The target is the phosphatase NudJ from Gammaproteobacteria.

Target sequence: MCWTPHATVATIVERDGRFLMVEENSDGKRVFNQPAGHVEEDETIVAAAVRETLEETGWQVRPESLVGLYTYKAPSNGVTYYRFCFVATLLARGQDYRLDDDIIATHWFSRDELHERHDQLRSPLVLQCIDDYLAGRRYPLEFVTEHSALRSDPTSP

Starting nanobody, numbered sequentially along its chain: QVQLVESGGGLVQTGGSLRLSCAASGRSLRNYVIGWFRQAPGKEREFVSSIYWRRGVTFYANSVKGRFTISRDNAKNTVYLQMNSLKAEDTAVYYCAAMRISGGTVDFAENYEYWGQGTQVTVSS

Predicted complex (target, then binder):
């Protein structure tokens, strides 16, 4: 099979100086990450960010901007990830939510609390994305341009 | 194209129960939120409840929390709204609607792409 990178999304949500984080099982270890996951077939990158955040945390969010596109080759599995990291604001809180088997809990951590947990972060990108966000790095959402063929009815008004 | 057909409306006494159904057809509902809005005469259309099809995450207006329950049946492509402890203020035409989960907040009717014809619910004392 040919080599393929993995396209992934992540969402930074800040509330009162704290960041929405997911605690998950990853290869038998408990780690912390932003709400994050793979872009799926026939799904736009921005829509994937909304979907993963809702599914992992129960929060509907509105992506506002892109912090960056990050590449990372994970030592644990050798996979190259292309991570689109968005800034998002909270919309609606879902109810009757059941987390995936791999999702243990959600948390609100400060940057300092995440630094203290450095060895439990899913990857070096977790803090890097937050530090870039705190430094004010923002790109407009339109930097990620999605062709309309991915919509369910691209010819509807 | 998603087509939505409501059923189950009718007349019920205060404190009673009704179950509304919304049968969906057409495209896959995988990344859609399906929900209910209602409109009483002379009032704006208001959000009642919705469900994210894929994972079953539910949303409720404060006025119906604890009384109404939304659910779905994947085999029948149908969303149900179980309405208990009905009050006169619940009298309205109930509309089923669908939006993509990325289409904006679930409680804003303008974000919904597809709408049913509506079913009347009348709560009498």
């Amino acid at each position: 099979m040919c080599w393929t990178p993995h396209a992934t999304v992540a969402t930074i949500v800040e509330r009162d100086g704290r960041f929405l984080m997911v605690e998950e099982n990853s290869d038998g270890k408990r780690v912390f990450n932003q709400p994050a996951g793979h872009v799926e077939e026939d799904e736009t990158i921005v829509a994937a960010a909304v979907r993963e955040t809702l599914e992992e945390t129960g929060w509907q969010v509105r992506p506002e901007s892109l912090v960056g596109l990050y590449t990372y080759k994970a030592p644990s599995n050798g996979v190259t990830y292309y991570r689109f990291c968005f800034v998002a604001t909270l919309l609606a809180r879902g109810q009757d939510y059941r987390l995936d088997d791999d999702i243990i809990a959600t948390h609100w951590f400060s940057r300092d609390e995440l630094h203290e947990r450095h060895d439990q972060l899913r990857s070096p990108l977790v803090l890097q994305c937050i530090d870039d966000y705190l430094a004010g790095r923002r790109y407009p959402l339109e930097f990620v341009t999605e062709h309309s063929a991915l919509r369910s009815d691209p010819t509807s008004p | 194209q998603v087509q939505l057909v409501e059923s189950g409306g009718g007349l019920v006494q205060t404190g009673g129960s009704l179950r509304l159904s919304c049968a969906a057809s057409g495209r896959s509902l995988r990344n859609y939120v399906i929900g209910w809005f209602r409109q009483a005469p002379g009032k704006e259309r208001e959000f009642v409840s919705s469900i994210y099809w894929r994972r079953g995450v539910t949303f409720y207006a404060n006025s119906v929390k604890g009384r109404f329950t939304i659910s779905r049946d994947n085999a029948k492509n149908t969303v149900y709204l179980q309405m208990n402890s009905l009050k006169a203020e619940d009298t309205a035409v109930y509309y089923c609607a669908a939006m993509r989960i990325s289409g904006g907040t679930v409680d804003f009717a303008e974000n919904y792409e597809y709408w049913g014809q509506g079913t009347q619910v009348t709560v009498s004392s």

Every structure and outcome here is a computed prediction, and none has been measured in an experiment.

What does R100M do in the binder's CDR3, where Arg100 lies near the like-charged target Arg151?

Prediction: Binding is expected to be unchanged, and the starting sequence remains the working design. Met100 finds no lasting partner, and binder Ile101 loses contact with target Arg51. Removing the apparent repulsion brings no net benefit.

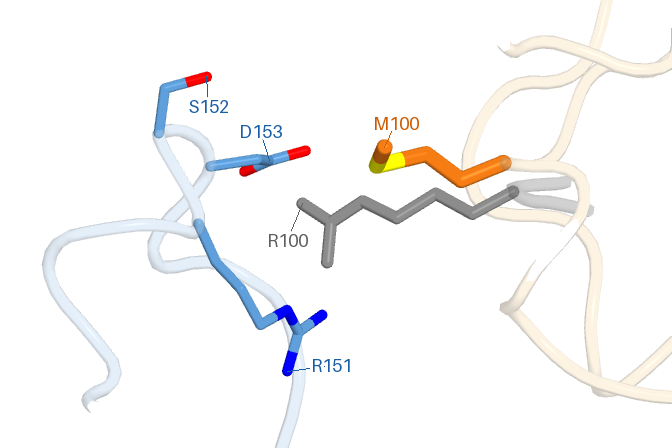
R100M is shown near target Arg151, Ser152 and Asp153, with the old side chain gray, the new one orange and target residues blue. Each close-up shows one of several predicted models, with close polar atoms joined by dashes; the text goes by what most predictions agree on, which may be fewer bonds.

How does R30F fare in CDR1, where Arg30 forms a salt bridge with target Glu40?

Prediction: The modelled interaction gets weaker, so Arg30 stays. Phe30 only grazes Glu40, while binder Arg54 replaces Ile101 against target Arg51. The ring probably cannot repay the lost charge pair.

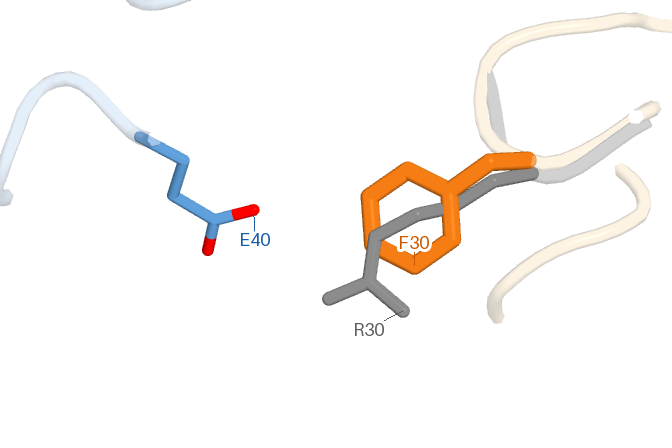
R30F is shown with target Glu40.

What follows from S102A and T105D together in CDR3? Ser102 rests against target Ala47 and Val50, and Thr105 brushes target Gln60 and Leu91.

Prediction: The pair is expected to enhance affinity and enters the working design. Both positions keep their contacts, although binder Ile101 loses its contact with target Arg51 and its backbone hydrogen bond to Gln60. Alanine may suit the nonpolar patch better than serine, but neither change can be credited alone.

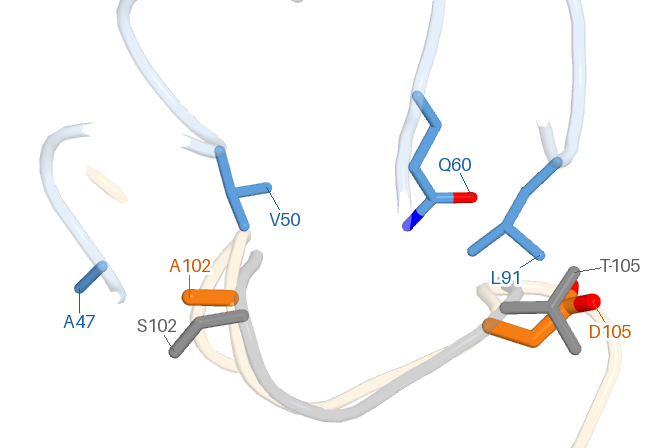
S102A and T105D are shown with target Ala47, Val50, Gln60 and Leu91.

In CDR2, Tyr52 lies against Leu54 and Glu55 of a target helix and hydrogen bonds to Glu55. What happens with Y52W?

Prediction: The modelled interface deteriorates, and the change is dropped. Trp52 covers target Arg51, Leu54 and Glu55 but lacks the hydrogen bond, which suggests that the tyrosine hydroxyl matters more than extra surface.

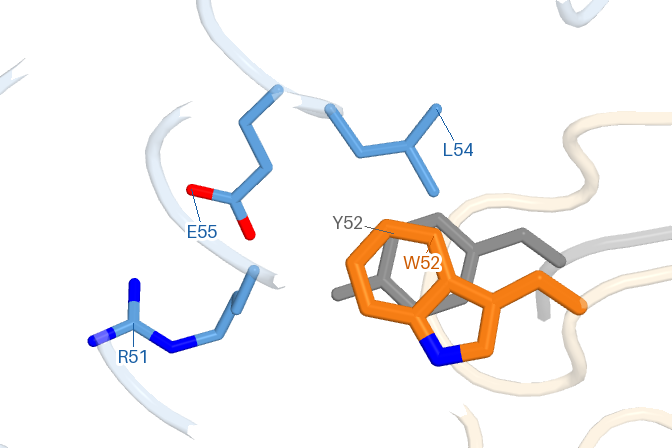
Y52W is shown with target Arg51, Leu54 and Glu55.

And what if Y52V puts a small side chain in place of that same tyrosine?

Prediction: Computed binding is far weaker, so Tyr52 remains. Val52 reaches only target Leu54, though binder Arg54 and Ile101 gain contact with target Arg51. Both replacements lose the hydrogen bond, and valine also gives up aromatic packing, which may explain its larger cost.

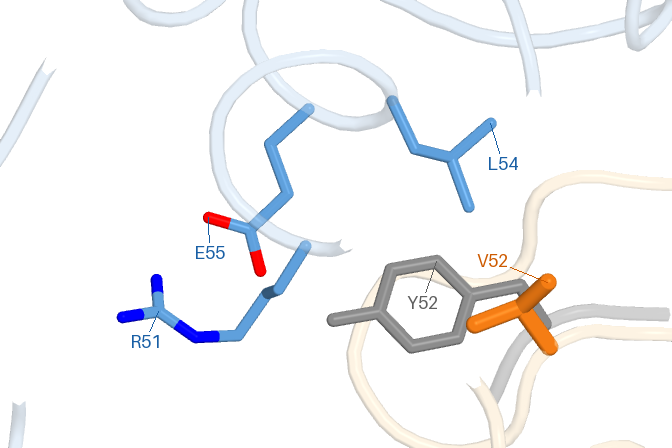
Y52V is shown with target Arg51, Leu54 and Glu55.

Val57 in CDR2 nestles among target Leu54, Gly94 and Tyr97. What does one more carbon do in V57I?

Prediction: The modelled interface improves, and Ile57 is carried forward. It touches the same three residues, while the backbones of binder Ile101 and Val106 gain hydrogen bonds to target Gln60. The larger side chain plausibly fills the space between helix and loop more snugly.

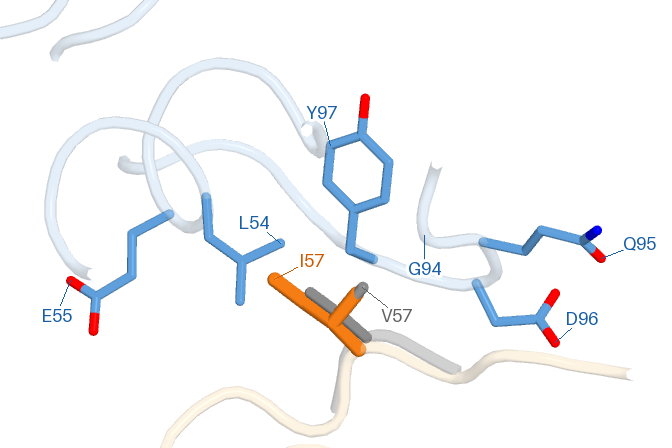
V57I is shown with target Leu54, Glu55 and Gly94 through Tyr97.

What about V33I in CDR1, where Val33 has no stable contact with the target?

Prediction: This step is expected to enhance affinity, so Ile33 joins the working design. It just reaches target Gln60, and binder Ile101 trades its hydrogen bond to Gln60 for contact with target Arg51. The benefit may be indirect, through the positioning of CDR3.

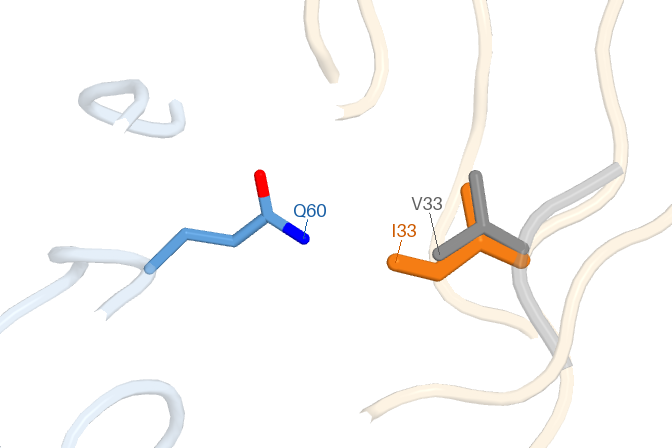
V33I is shown with target Gln60.

Asp107 in CDR3 also lacks a regular partner on the target. How does D107Q turn out?

Prediction: The modelled interaction gets stronger, and Gln107 is kept. It makes no lasting target contact either, so the contacts do not explain the gain.

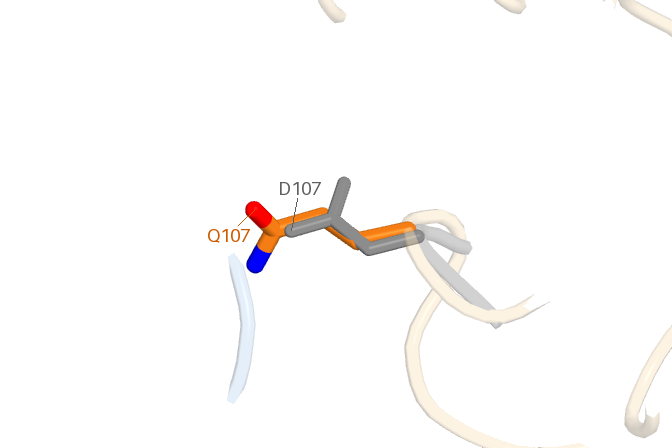
D107Q is shown with no target residue close enough to draw.

Gly104 in CDR3 hydrogen bonds through its backbone to target Gln60. What comes of giving it a side chain with G104L?

Prediction: The change is expected to reduce affinity sharply, and glycine stays. The backbone bond survives, but binder Ala102 leaves target Ala47 and Val50, and binder Phe59 loses contact with Gln60. The loop probably needs glycine's small size or flexibility to seat its neighbours.

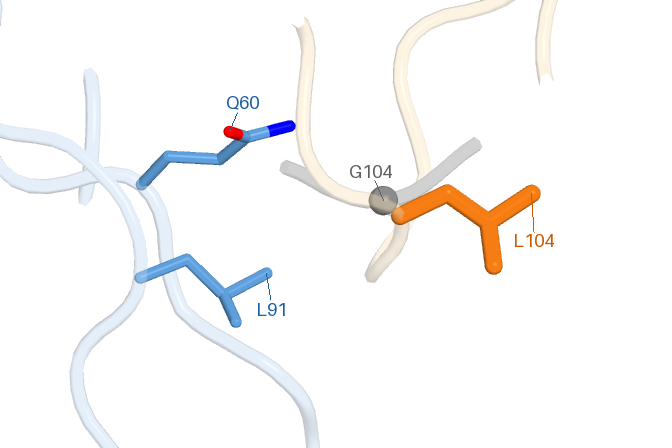
G104L is shown with target Gln60 and Leu91.

Thr58 in CDR2 pairs backbone to backbone with target Gln95, and also hydrogen bonds to the Gln95 backbone and to Asp96. What is the effect of T58V?

Prediction: Modelled binding is about the same, and Thr58 is retained. Val58 keeps the backbone pairing and leans on both residues. This packing may offset the two bonds lost with the hydroxyl.

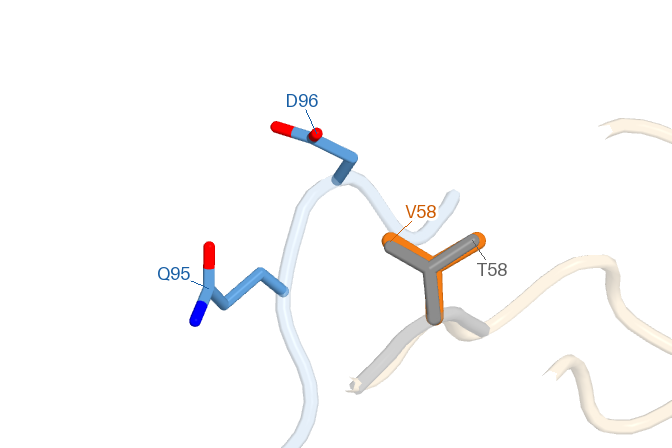
T58V is shown with target Gln95 and Asp96.

In the working design, binder Arg100 now forms a salt bridge with target Asp153. What does R100I do?

Prediction: No real shift in affinity is expected, so Arg100 stays. Ile100 merely skims target Pro157. The salt bridge seems to add little, perhaps because this end of the target chain is mobile.

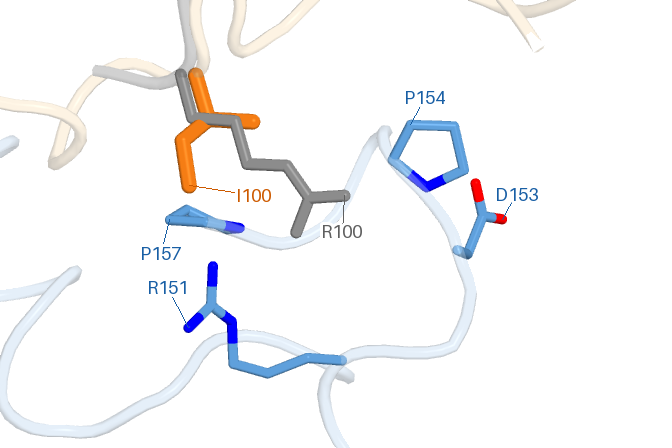
R100I is shown with target Arg151, Asp153, Pro154 and Pro157.

How does V106T fare in CDR3, where the Val106 backbone hydrogen bonds to target Gln60?

Prediction: The modelled interaction holds level, and Val106 remains. Thr106 preserves the bond and adds contact with Gln60. A bond made by the backbone can presumably tolerate either of these similarly shaped side chains.

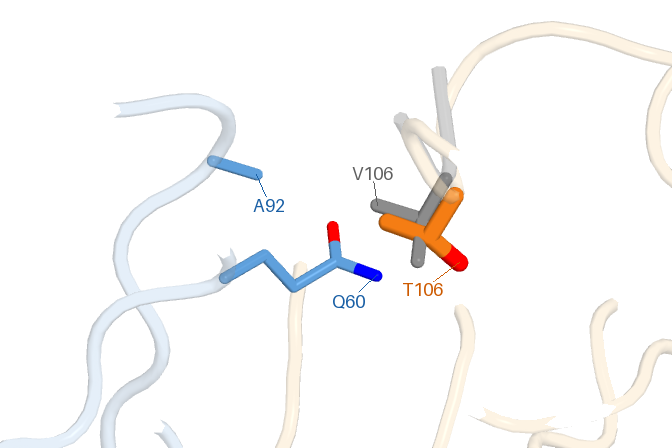
V106T is shown with target Gln60 and Ala92.

Binder Ala102 sits on target Ala47 and Val50. What happens when A102W places a large ring there?

Prediction: Computed binding is essentially unchanged, and alanine is kept. Trp102 holds both contacts and reaches target Thr155, while binder Ile101 comes away from target Leu54. The gain and loss may cancel.

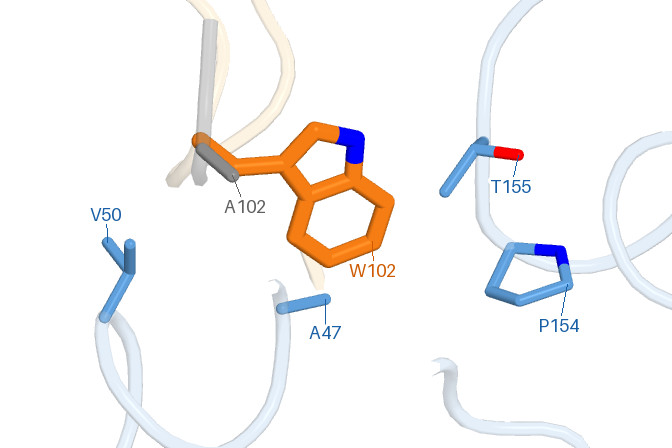
A102W is shown with target Ala47, Val50, Pro154 and Thr155.

What do I33Y and R100Y do together, given that Ile33 lightly touches target Gln60 and Arg100 pairs with target Asp153?

Prediction: The modelled interface is neither better nor worse, so neither change is adopted. Tyr33 lies against target Leu54 and Gln60 and hydrogen bonds to the latter, while Tyr100 meets target Ala47 and Arg151. The salt bridge disappears, as does the contact of binder Ala102 with target Val50, possibly balancing the additions.

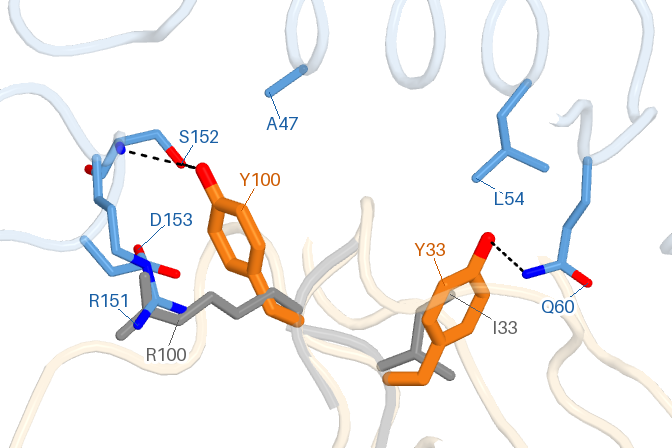
I33Y and R100Y are shown with target Ala47, Leu54, Gln60 and Arg151 through Asp153.

What does T58S do to a threonine that hydrogen bonds with target Gln95 and Asp96?

Prediction: Affinity is expected to stay much the same, and Thr58 remains. Ser58 makes all the same hydrogen bonds, suggesting that the threonine methyl group contributes little.

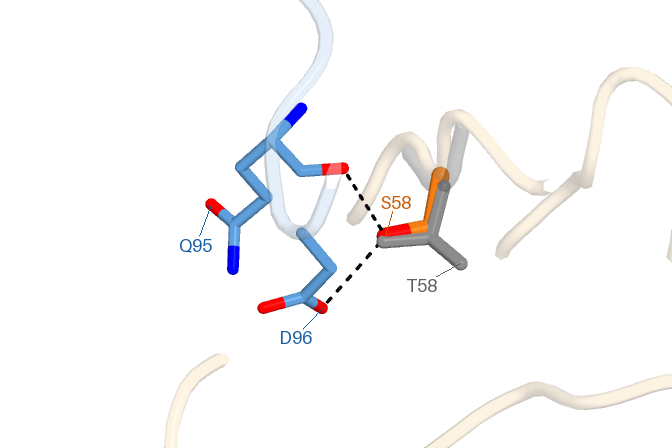
T58S is shown with target Gln95 and Asp96.

The best design overall carries V33I, V57I, S102A, T105D and D107Q. Its predicted binding is far stronger than that of the starting nanobody, and its interface is modelled with confidence.

Final sequence: QVQLVESGGGLVQTGGSLRLSCAASGRSLRNYIIGWFRQAPGKEREFVSSIYWRRGITFYANSVKGRFTISRDNAKNTVYLQMNSLKAEDTAVYYCAAMRIAGGDVQFAENYEYWGQGTQVTVSS

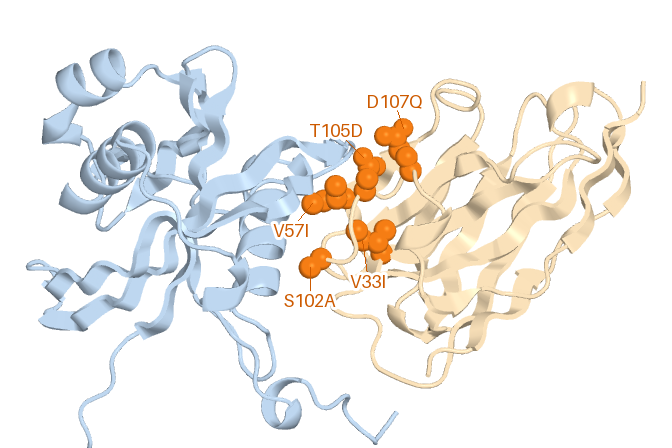
The final complex is shown with the target pale blue, the binder pale orange and the side chains that differ from the start as orange spheres.

The predictions favor a binder whose CDR2 grips the target helix at Leu54 and Glu55 and the nearby stretch from Ala92 to Asp100. Binder position 52 does best with tyrosine, which offers both a ring and a hydrogen bond to target Glu55, and position 57 prefers isoleucine to valine. Binder Phe59 adds aromatic packing, while position 58 keeps its backbone pairing with threonine, serine or valine. Binder Arg54 and Arg55 between them meet the acidic target residues Glu40, Glu55 and Asp100, although no step tests them. In CDR1, the models prefer arginine to phenylalanine at 30 and isoleucine to valine at 33.

In CDR3, the favored arrangement sets nonpolar Ile101 and Ala102 against the target helix and Asp105 against target Leu91, with the backbones of Gly104 and Val106 bonded to target Gln60. Ala102 and Asp105 are supported only as a pair, and glutamine is preferred to aspartate at 107 for no evident reason. Binder positions 100, 102 and 106 tolerate the other side chains tried, so added contact alone does not ensure stronger predicted binding. The changes to avoid, by these predictions, are replacing Tyr52 with a side chain that loses its hydrogen bond, trading the charge of Arg30 for a nonpolar ring, and putting bulk at Gly104.